# The interface between a minibinder and a family 25 glycosyl hydrolase

The starting design was a 73-residue minibinder modelled against a glycosyl hydrolase family 25 protein from Mogibacterium, whose sequence here may represent a single domain. All structures and binding outcomes below were computed, not measured.

Target sequence: MKGIDVSAYQNSINWQKVKAAGIDFAIVRAGYRGKTNGALIKDNMFDQHISGAIAAGIKVGAYMFTEARDYTEGAEEARYLVSLIKNYDIKLPLVVDTEYQSNARSNSISVAKRTDAIRGFCETIESLGYTPMIYASTSWLNNNLNMSKLSKYKVWVAQHYDKVTYTGSYEVWQYTNKGRVDGISGDVDMNYWYNK

Starting design: SLEGLTGSQRLQVLMEAFDKYWRRQNGEDPDAPDTSDDPNSPDKRAERKAFLQALDRAYEPGVDQEAVLAALQ

Co-folded model of the target and the binder:
């Protein structure tokens, strides 16, 4: 399957054109944790994006951008994400997006604590009856997480290159952030989902 | 110093040094427009890409990581 991932920065989307362009799925940002104070913030386009994609017959998942520092904050982000999506027909996983941010509250934590934060998210998503997935770059998966402790979870690898060099299991590959899709102004992230 | 560190400990030290360097280069500008905490803003995405590229270059064959660490001071 071929798909996109979007946030407020894609603005208004004509989802009928996106479907007609051959897009099978969309992972829509529901929110993020602020990098300084750690407040949980909803993406102001989330409801418009998720409902528009569903109405066009596009399979949907949702993601949270994490800045969790421990297991408890990871679990909190999962509960927040579920609170935002529970009134929608979500068929695809609920995703924790873990990446570097400059001057961010989670920059100083150990690999072990970061791994516990991701585990807290994933365990909580499962306990609430949904399927979790971990989005990260190849470099982040190899170096900033202990993936041996997270090996049962689905992986969405980001590597904007002509191949994936991550040697662990993954189901989704984000292969570019410069996609062009009818119905979307400007750049959009593009993905292949291999087990669909 | 990187001496005696595991691979993950070495990476952590280099990441901290790059983060501190970026903070010094990109410290708050009082005349800048209001800053969003939104991690998907174009400026935040560009900054993240530049950071990862710099870190990847530090792991290229033949690179002296002690010299890289010193240069980031």

The binder met the target through two helices and a connecting loop. Helix 1 lay against target Tyr100, Trp140, Asn143 and Asn144. In the loop, binder Asp38 formed a salt bridge with target Arg29, while binder Pro39 rested on target Tyr32 and Phe65. From helix 2, binder Arg45 and Arg48 paired with target Asp189 and Glu99, respectively. Hereafter, residues belong to the binder unless labelled as the target's.

## The face of helix 2

Tyr59Phe was predicted to give a far better binder than the start and was carried forward. Tyr59 had no stable contact with the target, whereas Phe59 lay against target Asn143. Removing the hydroxyl may have let the ring settle there without the cost of burying a polar group.

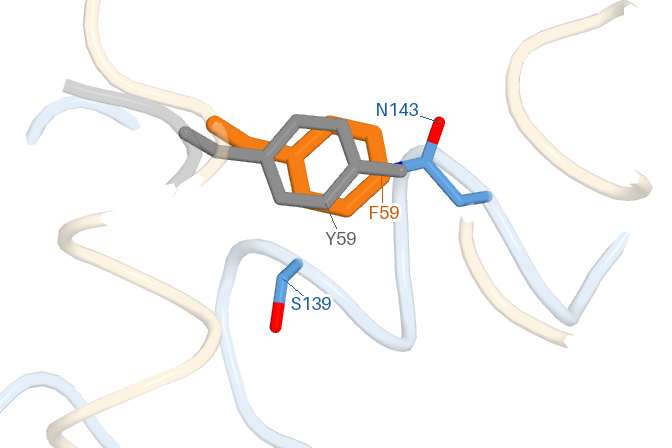
Tyr59Phe near target Ser139 and Asn143, with the old binder laid onto the new pose, the old side chain gray, the new one orange and target residues blue. Dashes in these pictures mark polar contacts in a single prediction; a bond that most other predictions lack is treated as absent in the text.

With Lys49His, the modelled complex was about as tight as that of the best design so far, and lysine was retained. Histidine exchanged a salt bridge to target Asp189 for hydrogen bonds to target His160 and Asn177, apparently an even trade.

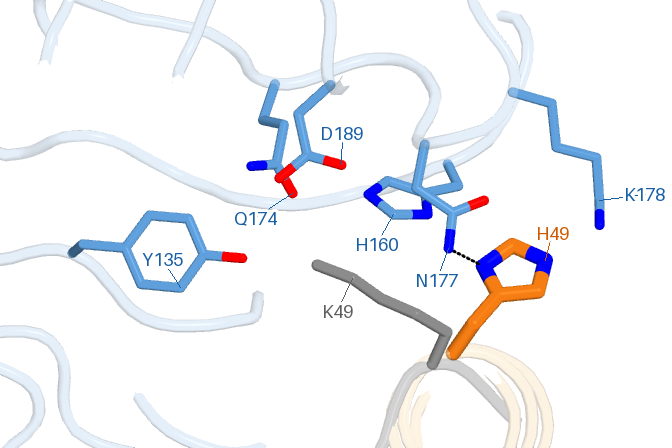
Lys49His among target His160, Asn177 and Asp189.

## The face of helix 1

Taken on its own, Ser8Tyr was predicted to disfavor binding strongly and was dropped. Ser8 had only grazed target Val111 and Asn143, and the variant could not be placed reliably on the target. A bulky ring may not fit where serine did.

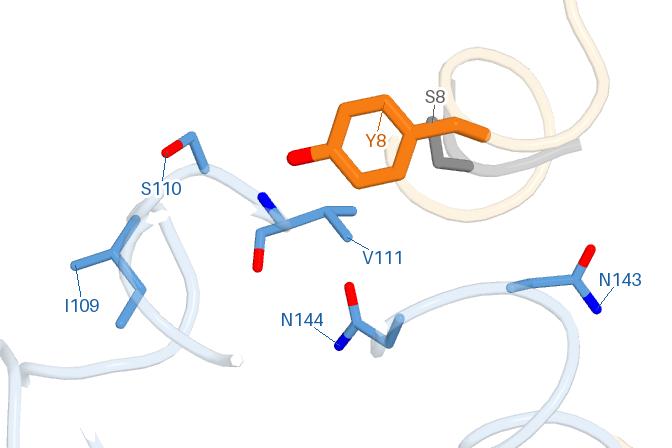
Ser8Tyr laid onto the earlier design's pose, near target Val111, Asn143 and Asn144.

According to the prediction, the Met15Gln variant bound far worse than the best design so far, so methionine stayed. Met15 had nestled against target Tyr100, Asn107 and Trp140, but glutamine yielded no dependable pose. Its polar amide was probably ill suited to these largely aromatic surroundings.

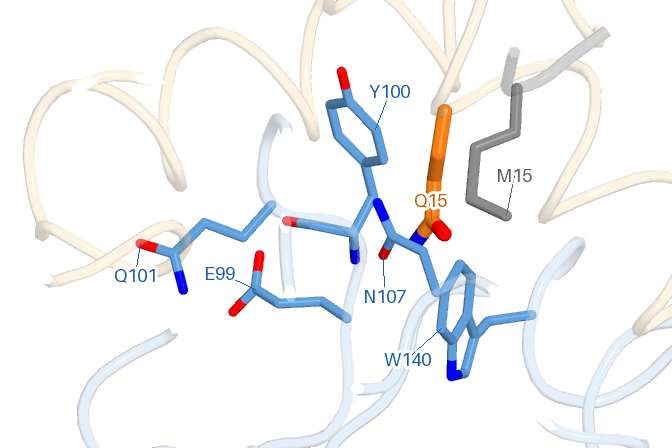
Met15Gln laid onto the earlier design's pose, near target Tyr100, Asn107 and Trp140.

For Phe18Leu, computed affinity was far lower, and the substitution was discarded. Phe18 had leaned on target Tyr100, while leucine made no lasting target contact, suggesting that the reach or flat face of the ring mattered.

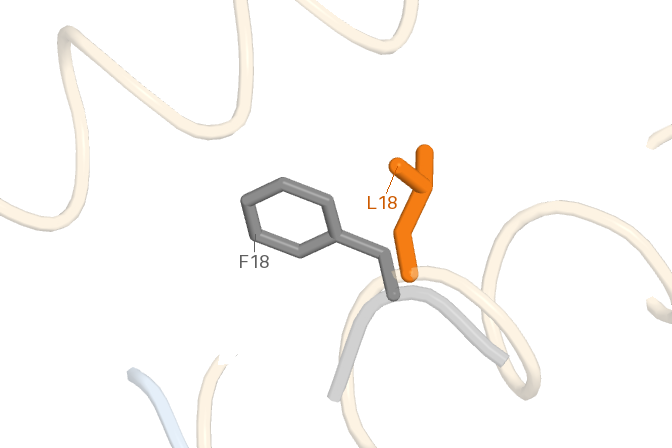
Phe18Leu, with the old binder laid onto the new pose and no target residue close enough to be drawn.

## Helix contacts around target Trp140 and Ser102

After Leu11Tyr + Glu47Arg, predicted binding was stronger, and both substitutions were kept. Tyr11 preserved leucine's contacts with target Asn143 and Asn144, reached target Trp140 and hydrogen-bonded to target Ser139. Arg47 remained against target Tyr100 and Ser102 but lacked glutamate's hydrogen bond to the former. This variant could not apportion the gain.

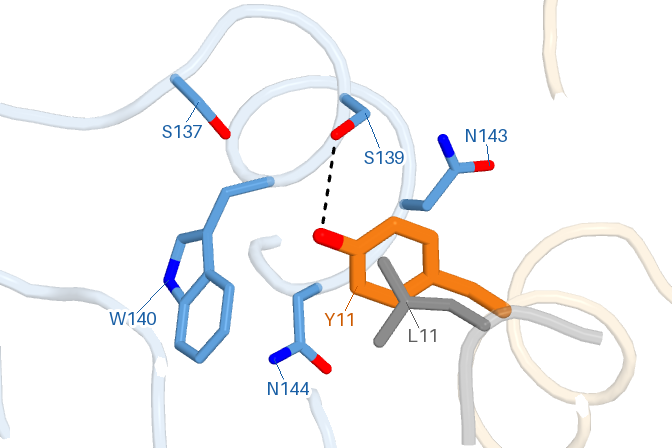
Leu11Tyr near target Ser139, Trp140, Asn143 and Asn144.

Arg23His + Arg47Leu was computed to be a roughly neutral change and was not adopted. Position 23 only skimmed the target with either side chain, while Leu47 lost contact with target Tyr100 and merely brushed target Ser102. Neither arginine appeared essential.

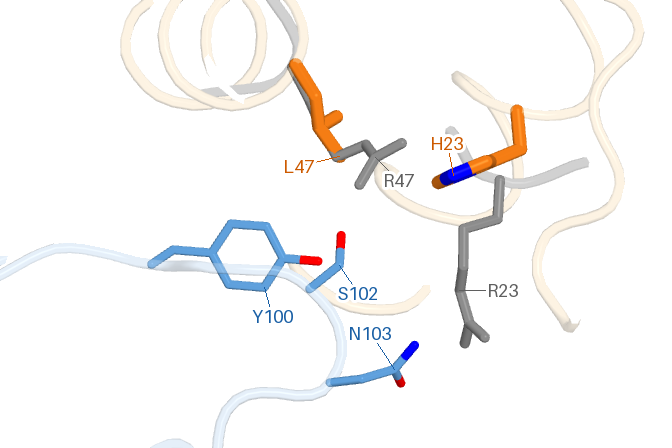
Arg23His + Arg47Leu near target Tyr100, Ser102 and Asn103.

The complex bearing the reversion Tyr11Leu was predicted to be about as tight as that of the best design so far, which kept Tyr11. Leucine lost the hydrogen bond to target Ser139 but still touched target Trp140 and Asn144. This pointed to position 47 for the earlier gain, perhaps through removal of glutamate, since leucine had also been tolerated there.

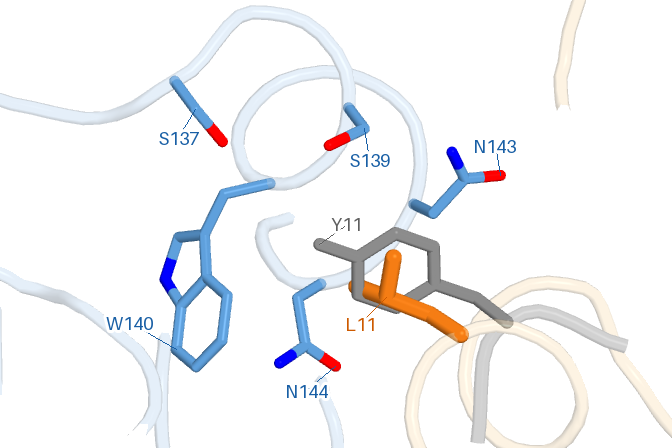
Tyr11Leu near target Ser139, Trp140, Asn143 and Asn144.

## The loop and the start of helix 2

By itself, Arg45Asn appeared neutral in the model, and arginine was retained. Asparagine gave up the salt bridge to target Asp189, the contact with target Tyr9 and a hydrogen bond to the backbone of target Asn177. New hydrogen bonds elsewhere, including one from Lys44 to target Gln101, may have compensated.

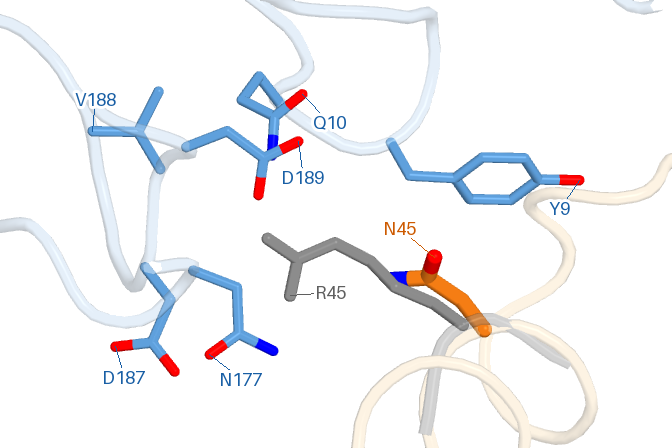
Arg45Asn near target Tyr9, Asn177 and Asp189.

In the prediction, Asp19Pro + Arg45Met bound worse than the best design so far and was set aside. Pro19 lost aspartate's hydrogen bonds to target Tyr100 and Ser102, and Met45 kept only the contact with target Tyr9. Because Arg45 had seemed dispensable, the likelier cause was proline, which also lacks the backbone amide hydrogen that sustains a helix.

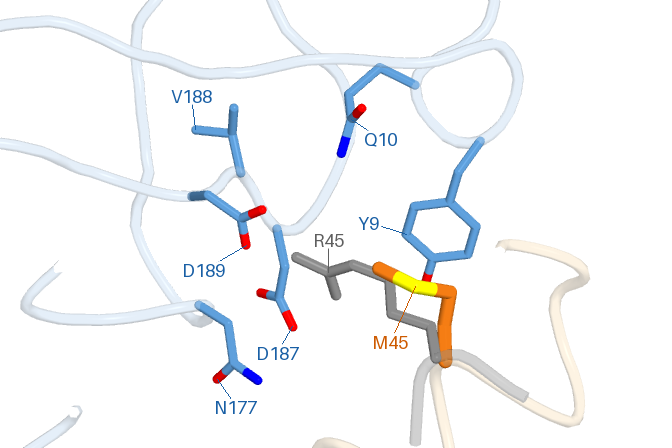
Arg45Met near target Tyr9, Asn177 and Asp189.

The Asp37His + Pro39Tyr variant had far lower predicted affinity and was rejected. Asp37 had touched target Gly34, and Pro39 target Tyr32 and Phe65, but no reliable arrangement emerged for the variant. Two larger side chains may have crowded or reshaped the loop, although their effects were not separated.

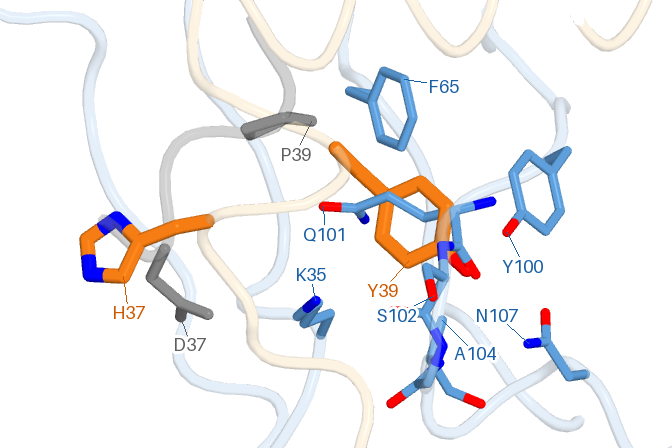
Asp37His + Pro39Tyr laid onto the earlier design's pose, near target Lys35, Phe65 and Gln101.

## The surroundings of target Tyr100

Following Phe51Val, modelled binding was stronger, making this the best design so far. Both side chains lay against target Tyr100, so that contact did not explain the gain. The smaller valine may have allowed a slight repositioning, consistent with a new hydrogen bond from Ser8 to target Asn144 and a restored salt bridge from Lys49 to target Asp189.

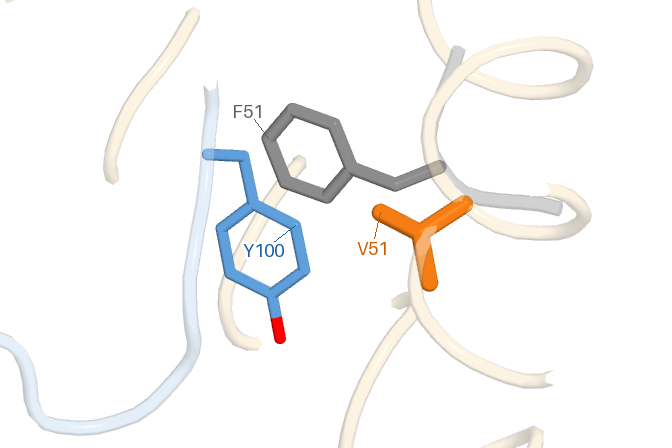
Phe51Val beside target Tyr100.

Met15Ala was predicted to give a better binder and was carried forward. Alanine preserved methionine's contact with target Tyr100, while nearby Gln12 gained one with target Asn107. Together with the earlier glutamine result, this suggested that position 15 needed nonpolar character rather than length.

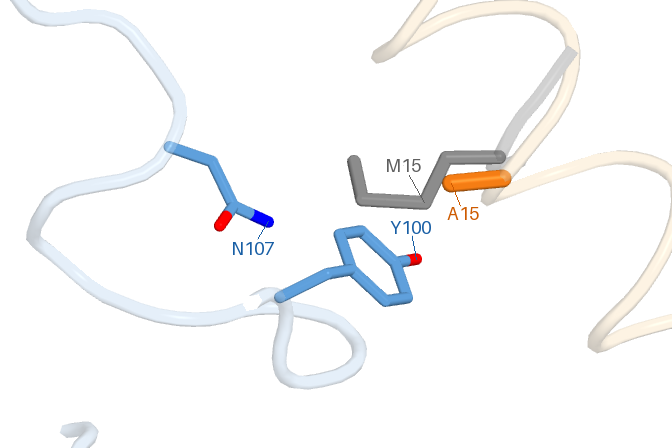
Met15Ala beside target Tyr100 and Asn107.

## Charged contacts in and around the loop

With Pro39Ala + Arg45Trp, the computed complex was about as tight as that of the best design so far, and neither substitution was kept. Ala39 lost contact with target Tyr32 but stayed against target Phe65 and hydrogen-bonded through its backbone to target Gln101. Trp45 traded the salt bridge to target Asp189 for packing against target Asn177 and Asp187, so gains and losses may have balanced.

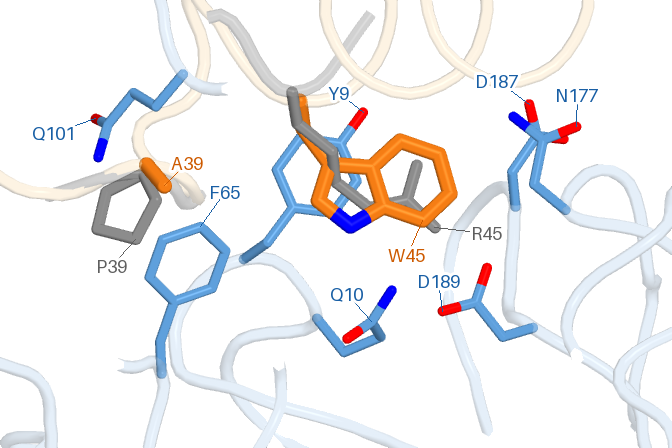
Pro39Ala + Arg45Trp near target Tyr9, Phe65, Gln101 and Asp189.

Considered alone, Lys44Glu appeared to leave predicted binding unchanged, and lysine stayed. Glutamate turned a like-charge encounter with target Lys35 into a salt bridge. However, the hydrogen bond to target Gln101 disappeared and Arg47 now approached target Lys35, possibly cancelling the benefit.

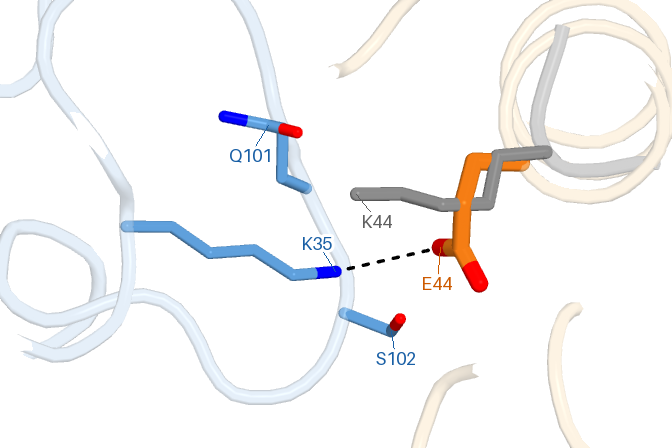
Lys44Glu near target Lys35, Gln101 and Ser102.

According to the model, Tyr11Phe + Asp38Tyr bound far worse than the best design so far and was discarded. Phe11 retained all of tyrosine's packing, whereas Tyr38 lost the salt bridge to target Arg29 and scarcely reached target Tyr32. Neighboring Asn40 also lost its hydrogen bond to target Ser7. Since position 11 had tolerated leucine, Asp38Tyr was the more plausible cause, though it was not tested alone.

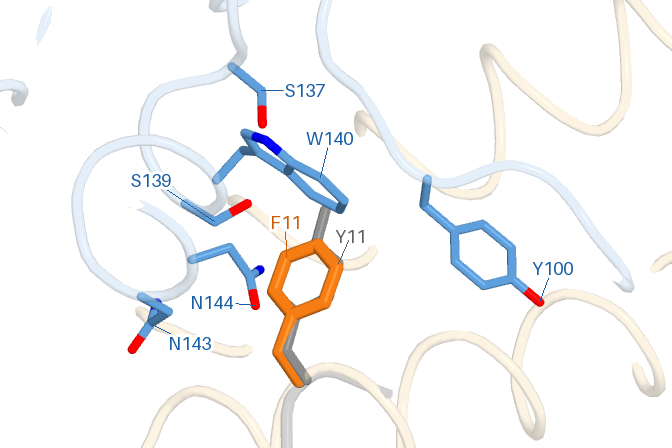
Tyr11Phe near target Ser139, Trp140, Asn143 and Asn144.

## The interface as a whole

The best design overall carried Leu11Tyr + Met15Ala + Glu47Arg + Phe51Val + Tyr59Phe. It was predicted to bind far better than the start, through a confidently modelled interface.

Final design: SLEGLTGSQRYQVLAEAFDKYWRRQNGEDPDAPDTSDDPNSPDKRARRKAVLQALDRAFEPGVDQEAVLAALQ

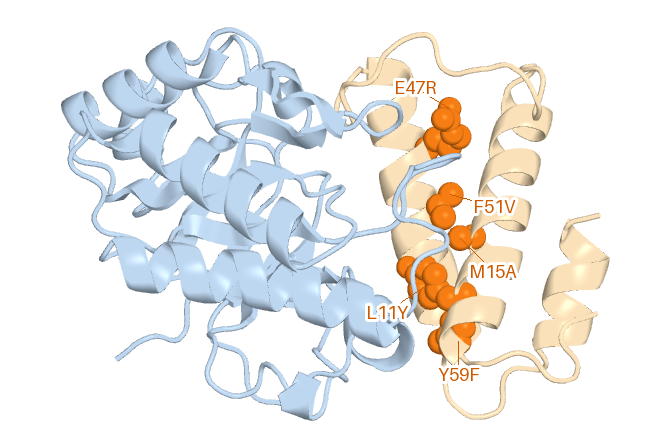
The whole final complex, with the target pale blue, the binder pale orange and side chains that differ from the start as orange spheres.

The predictions favored a binder that met target Tyr100 with small nonpolar side chains at positions 15 and 51, kept phenylalanine at 18, and placed Phe59 against target Ser139 and Asn143. In the loop, they appeared to favor an acidic residue at 38 opposite target Arg29 and a compact one at 39. Arg48 paired with target Glu99, and Gln53, Asp56 and Glu60 hydrogen-bonded around target His160 and Tyr161, although these four positions were never varied.

Positions 11, 23, 44, 45 and 49 tolerated alternatives, and 47 accepted arginine or leucine, so not every salt bridge or hydrogen bond was needed. The predictions argued against a bulky ring at 8, a polar amide at 15 and leucine at 18. On the less direct evidence of paired substitutions, they also disfavored proline at 19 and aromatic side chains across loop positions 37 to 39.